# Mutations in a nanobody designed against flagellar protein FliT

The target was flagellar protein FliT from Cohnella candidum.

Target sequence: MIRSDVSVHDAFRRMIETSEAILELDLEEEEDAERLGALQARQVALRVHIERAWSSAYRNDPEIHALTEKAYESERQVNDRLKAARQMFSNHLSKIQVGSRMKNAYHHEYSQAEGYFFDRKK

Starting nanobody, numbered sequentially along the chain: QVQLVESGGALVQPGGSLRLSCAASGFTSDFRRARWYRQAPGKEREWVAGMNVVTGATSYEDSVKGRFTISRDDARNTVYLQMNSLKPEDTAVYYCNVKSGGSYWGQGTQVTVSS

All structures and outcomes were computed, and none was confirmed by experiment.

## Trial 1: R32Q + R35H + T58V + S59A

Under these mutations, the predicted interface became far weaker than that of the starting design, the current lead. In CDR1, binder R32 had formed salt bridges with target D26 and E28, and binder R35 with target E24, E29 and D32. The variant could not be placed reliably, plausibly because glutamine and a mostly neutral histidine offered little charge to this acidic surface.

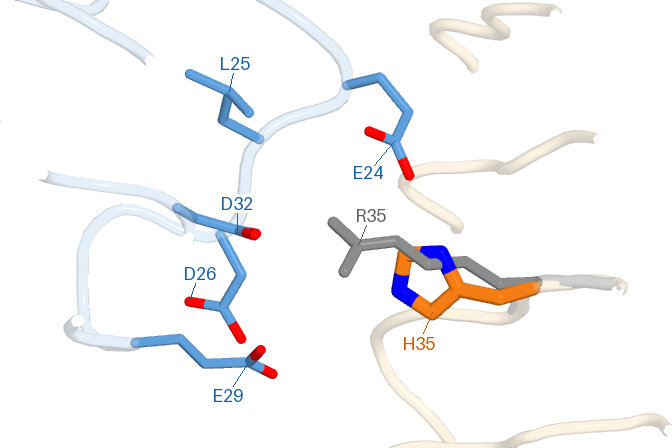
R35H overlaid on the earlier pose near target E24, E29 and D32, with the old side chain gray, the new one orange and target residues blue. Here and below, any dashes link polar atoms that lie close in one sampled model; a bond that most other predictions lack is treated as absent in the text.

## Trial 2: G50Y + S59N

The modelled effect of this CDR2 pair was a sharp fall in affinity. Binder G50 had grazed target E24, while S59 rested against target A21 and E24. No dependable complex emerged; a tyrosine ring may have been too large for the space left by glycine.

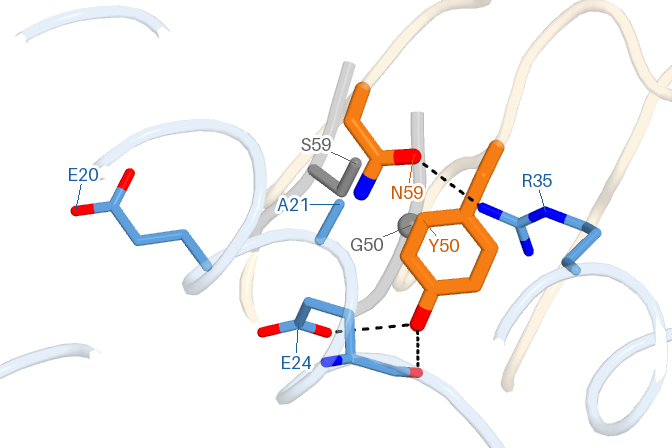
S59N and G50Y near target E20, A21, E24 and R35.

## Trial 3: R33D + M51Y + V54Y + A57L

With this set, predicted binding came out far weaker than for the current lead, and the pose was uncertain. R33D put a negative charge where the binder had paired with target E29. The CDR2 mutations added bulk, notably at A57, which had nestled against target L23 and E24. Repulsion or crowding could have been responsible.

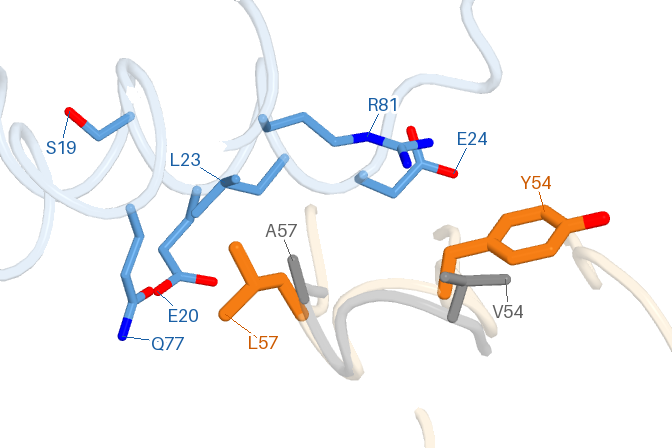
A57L and V54Y overlaid on the earlier pose near target E20, L23, E24 and R81.

## Trial 4: R32D + K99F

Under R32D + K99F, the computed interface weakened greatly, leaving no credible binding geometry. Binder position 32 turned acidic beside target D26 and E28, and phenylalanine could not sustain the salt bridge from K99, in CDR3, to target E29. Both mutations probably worsened the charge match.

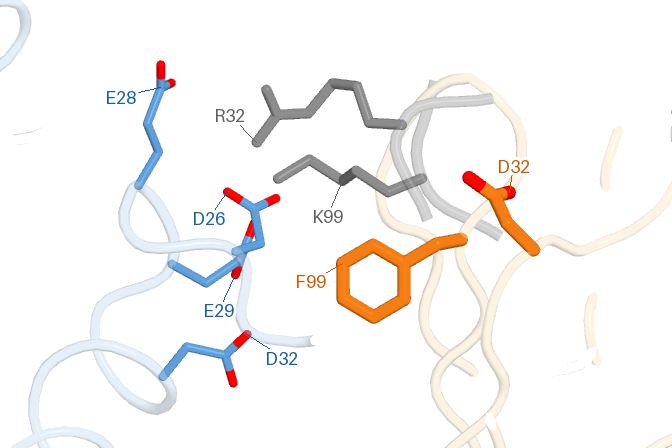
K99F and R32D near target D26, E28, E29 and D32.

## Trial 5: R32Q + R35I

The predicted consequence of this pair was much lower affinity. Both CDR1 arginines that had reached the target's acids between E24 and D32 became neutral, and the pose was unresolved. The resemblance to trial 1 suggested that the CDR2 mutations there had not been needed for the loss.

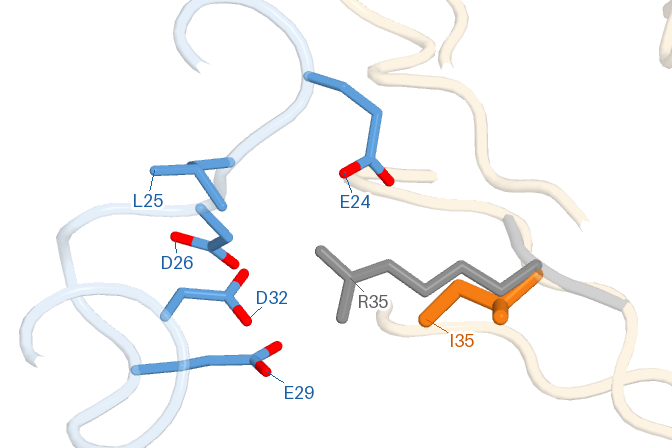
R35I overlaid on the earlier pose near target E24, E29 and D32.

## Trial 6: R35S + G50V + T55I + K99D

With these mutations, modelled binding fell far below the current lead's, without a trustworthy pose. The binder lost the charge of R35, reversed that of K99 and gained bulk near target E24. Isoleucine also lacked the hydroxyl of T55, which had hydrogen bonded to the backbone of target L23. No single cause could be separated.

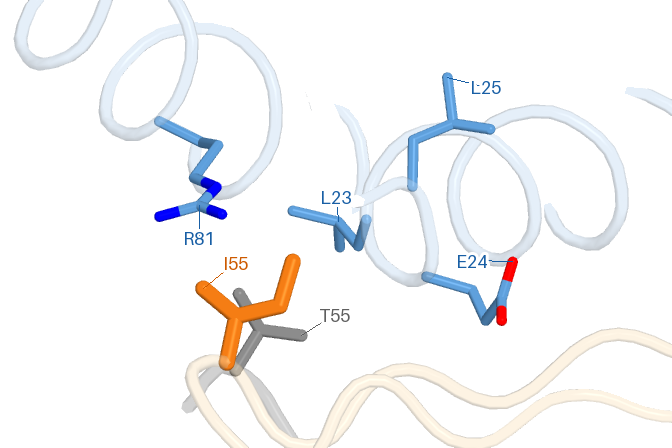
T55I overlaid on the earlier pose near target L23, E24 and R81.

## Trial 7: G50Y + T55L

Under this pair, the interface was predicted to be much weaker, and the binder's placement was unclear. Binder T55 had lain against target R81 while bonding to the L23 backbone, a polar role that leucine's side chain could not fill. G50Y, shared with trial 2, was equally suspect.

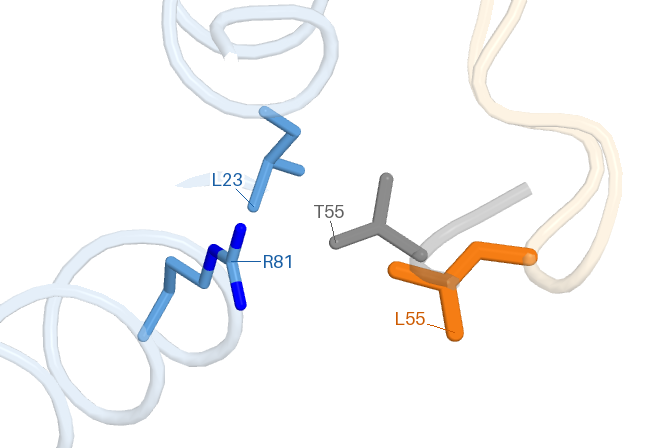
T55L overlaid on the earlier pose near target L23 and R81.

## Trial 8: R32K + S59I

These mutations left predicted affinity about unchanged, and the starting design remained the current lead. Binder K32 kept the salt bridge to target E28 but only leaned on D26. Binder I59 retained contact with target A21 and E24 and added E20. Elsewhere, binder R33 gained a bridge to target D32 as binder R35 lost its bridge to E29, so gains and losses may have cancelled.

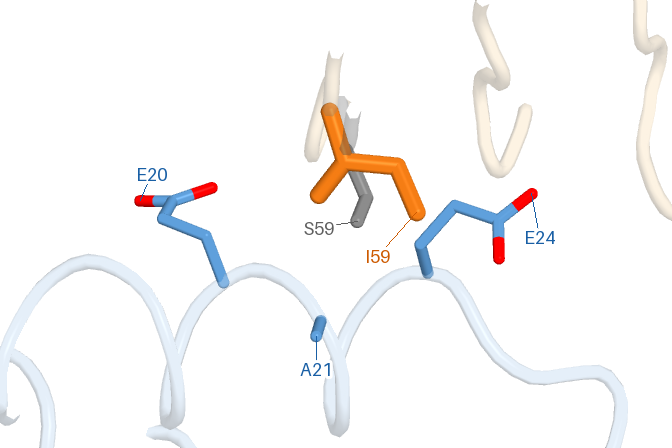
S59I beside target E20, A21 and E24.

## Trial 9: R35H + A57P

With R35H + A57P, computed binding came out far weaker than for the current lead, and no convincing complex formed. Binder R32 was intact this time but did not suffice. Losing binder R35's salt bridges was a likely cause, although proline could also have distorted CDR2 against target L23 and E24.

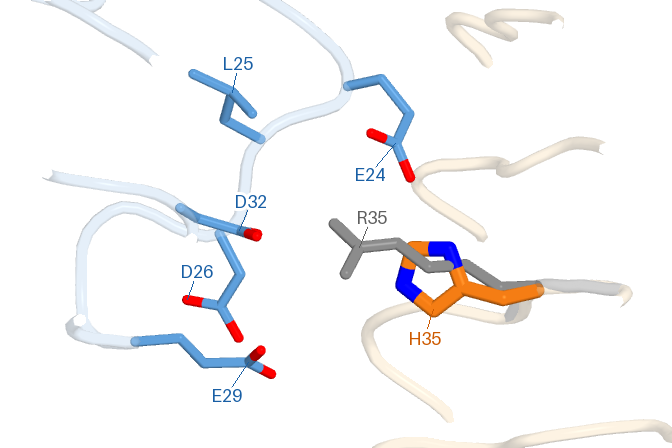
R35H overlaid on the earlier pose near target E24, E29 and D32.

## Trial 10: R32S + R35I + A57Q + K99Y

Under this set, the modelled interface became far weaker and its geometry indeterminate. Binder R32, R35 and K99 had all paired with target acids, and their neutral replacements presumably removed much of the attraction. Glutamine also enlarged binder position 57 beside target L23 and E24.

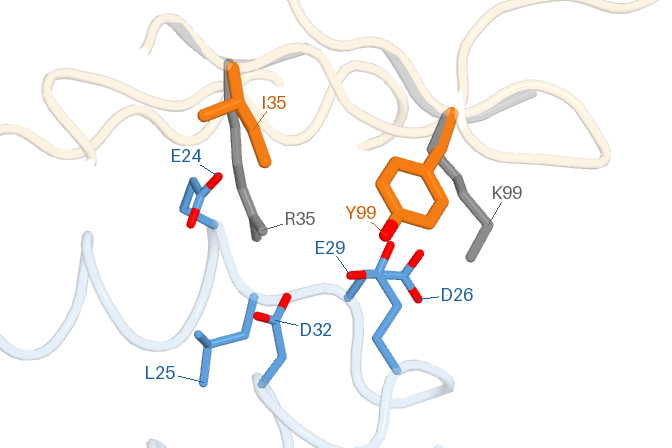
K99Y and R35I overlaid on the earlier pose near target E24, D26, E29 and D32.

## Trial 11: G56K + T58I

This CDR2 pair raised predicted affinity, and the variant became the current lead. Like the glycine before it, binder K56 made no lasting contact, and I58 only brushed target E20, where threonine had brushed E20 and E24. Framework D62 of the binder gained a salt bridge to target R42, while binder R35 lost its bridge to E29. The benefit may therefore have been indirect, through loop shape or overall charge.

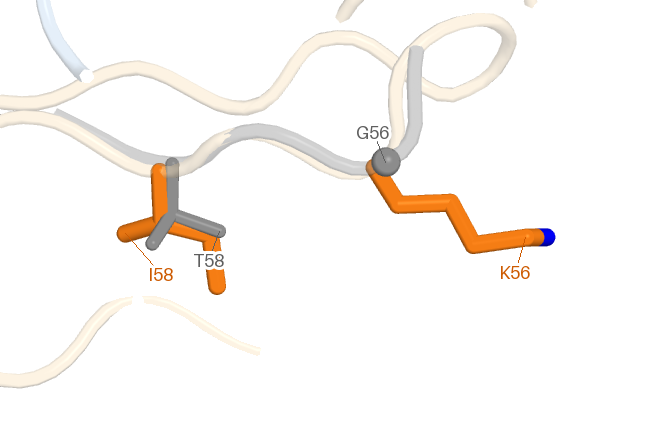
T58I and G56K, with no target residue close enough to be drawn.

## Trial 12: S29G + R32S + R33T + S100A

With these mutations, predicted binding came out about equal to the current lead's, and they were not retained. Binder R32 gave up its salt bridge to target D26, while R33 had by then been making only marginal contact; positions 29 and 100 stayed clear of the target. Binder D62 and K99 also lost their bridges. The contacts did not explain this tolerance, but the arginines at binder positions 32 and 33 appeared dispensable here.

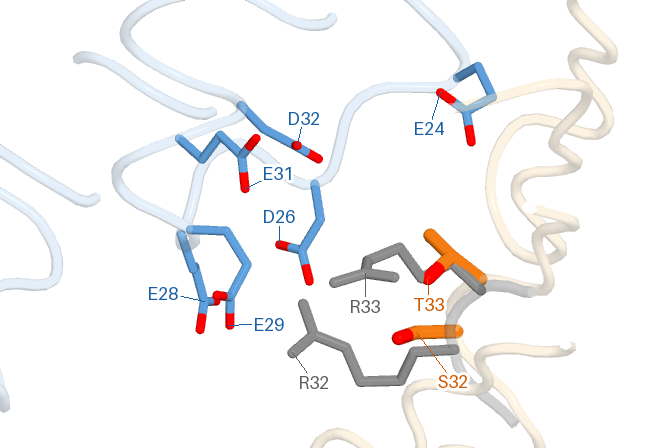
R33T and R32S near target E24, D26, E28 and E29.

## Trial 13: S29D + R33F + V53Y + G101S

Under this set, the computed interface became stronger, and all four mutations entered the current lead. Binder R33 had only skimmed target D26, E29 and D32, whereas F33 settled against L25 and D26. The other mutated positions made no persistent contact, and binder K65 lost its contact with target E17. An aromatic ring meeting leucine was a plausible source of the gain, though it was not isolated.

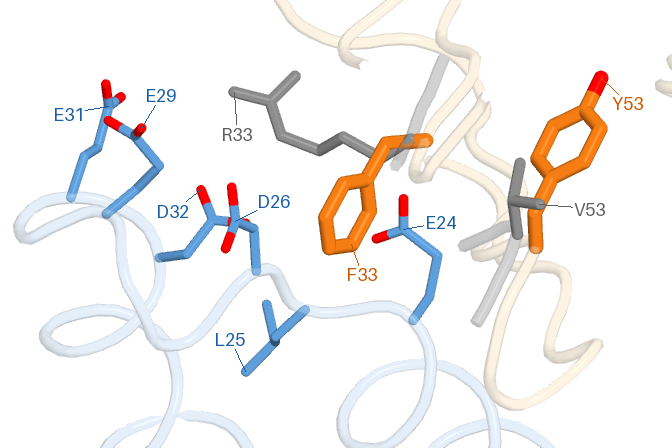
R33F and V53Y, with target L25, D26, E29 and D32.

## Trial 14: R32Y + F33R

The modelled effect of this pair was lower affinity, so it was discarded. Binder Y32 hydrogen bonded to target D26 in place of arginine's salt bridge to E28. The restored R33 bridged to target E29 but surrendered phenylalanine's contact with L25 and D26, and binder R35 lost a hydrogen bond to the E24 backbone. New contacts from binder T55 to target L23 and R81 apparently did not compensate.

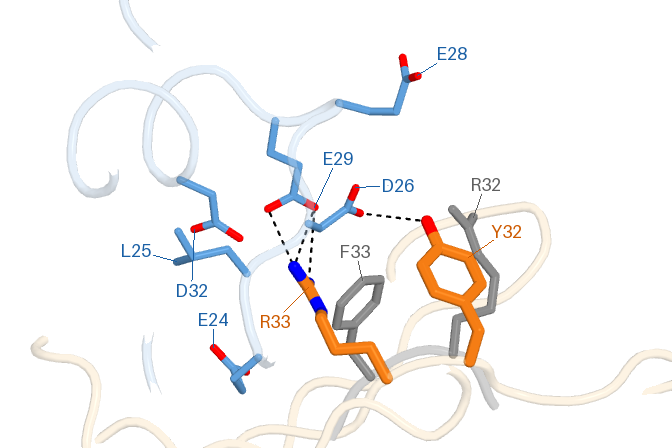
F33R and R32Y near target L25, D26, E28 and E29.

## Trial 15: D29E + R32Y + F33R + K56R

With this set, predicted binding came out weaker than for the current lead. Binder Y32 and R33 made the same exchanges as in trial 14, binder E29 stayed out of contact, and R56 just reached target E20. Binder R35 and N52 lost hydrogen bonds to the target backbone at E24 and L23, respectively. The shared pair was the likeliest cause.

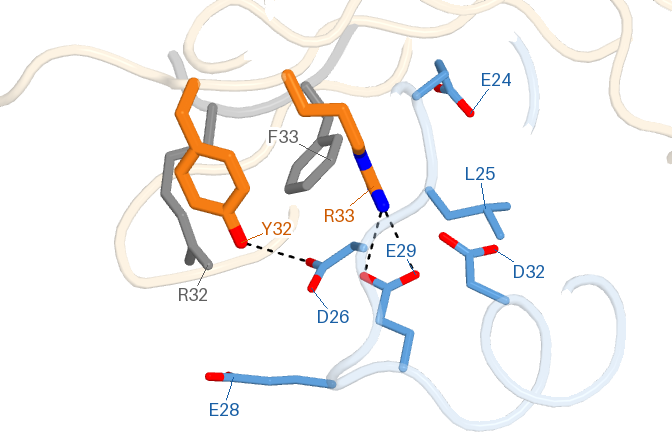
F33R and R32Y near target E24, L25, D26, E28 and E29.

## Trial 16: G50A + M51E + I58T + S59R

Under these CDR2 mutations, the predicted interface became far weaker, with no reliable pose. M51E brought a negative charge near target E24, G50A and S59R added bulk around that same residue, and I58T undid part of trial 11. Any attraction between binder R59 and nearby acids was apparently outweighed.

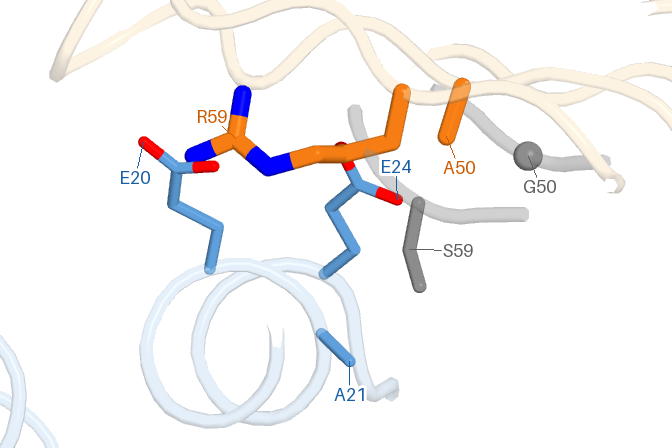
S59R and G50A near target E20, A21 and E24.

## Trial 17: R35I + I58R

This pair sharply reduced computed affinity and left the complex ill defined. Binder R35 had bridged to target E24 and D32 and hydrogen bonded to the E24 backbone, none of which an isoleucine side chain could do. An arginine at binder position 58, near target E20, was no substitute, suggesting that the location of the charge mattered.

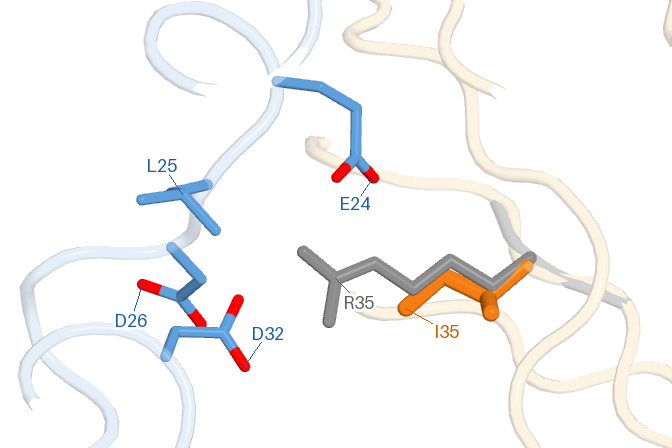
R35I overlaid on the earlier pose near target E24, D26 and D32.

## Trial 18: F33H + R35L + T55D + A57Y

With these mutations, modelled binding came out far weaker than for the current lead, and the pose was doubtful. The binder lost R35 and the phenylalanine against target L25, gained an acid near the L23 backbone, and carried tyrosine where alanine had fitted against target E20, L23 and E24. Any of these could have contributed.

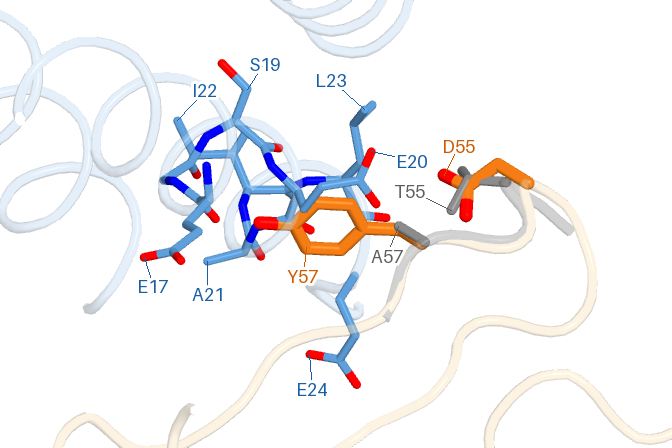
A57Y and T55D overlaid on the earlier pose near target E20, L23 and E24.

## The final design

The best design came from trial 13 and carried S29D + R33F + V53Y + G56K + T58I + G101S. It was predicted to bind far better than the starting nanobody, with moderate confidence in the interface.

Final sequence: QVQLVESGGALVQPGGSLRLSCAASGFTDDFRFARWYRQAPGKEREWVAGMNYVTKAISYEDSVKGRFTISRDDARNTVYLQMNSLKPEDTAVYYCNVKSSGSYWGQGTQVTVSS

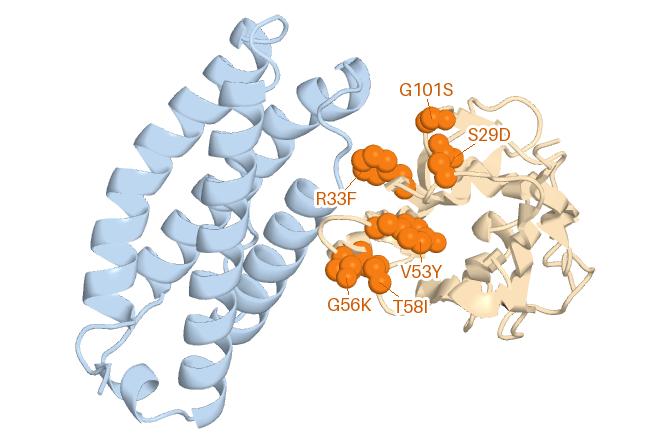
The final complex, with the target pale blue, the binder pale orange and side chains that differ from the start as orange spheres.

## What FliT wanted from a binder

The predictions favored well-placed positive charge facing the target's acidic stretch from E24 to D32. Binder R35 had the strongest support: despite lying near the target's own R35, every variant lacking it fared far worse, although it was never mutated alone. Binder R32 and K99 supplied further, seemingly less essential, salt bridges, and framework D62 and K65 paired with target R42 and E17. At binder position 33, phenylalanine against target L25 and D26 appeared preferable to arginine.

In CDR2, the predictions favored small G50 and A57 near target E24, and polar N52 and T55 for hydrogen bonds to the L23 backbone. Binder position 59 accommodated serine or isoleucine, and K56 with I58 helped as a pair. The combinations to avoid were those that removed binder R35, placed acids opposite the target's acids, enlarged binder positions 50 or 57, or replaced T55.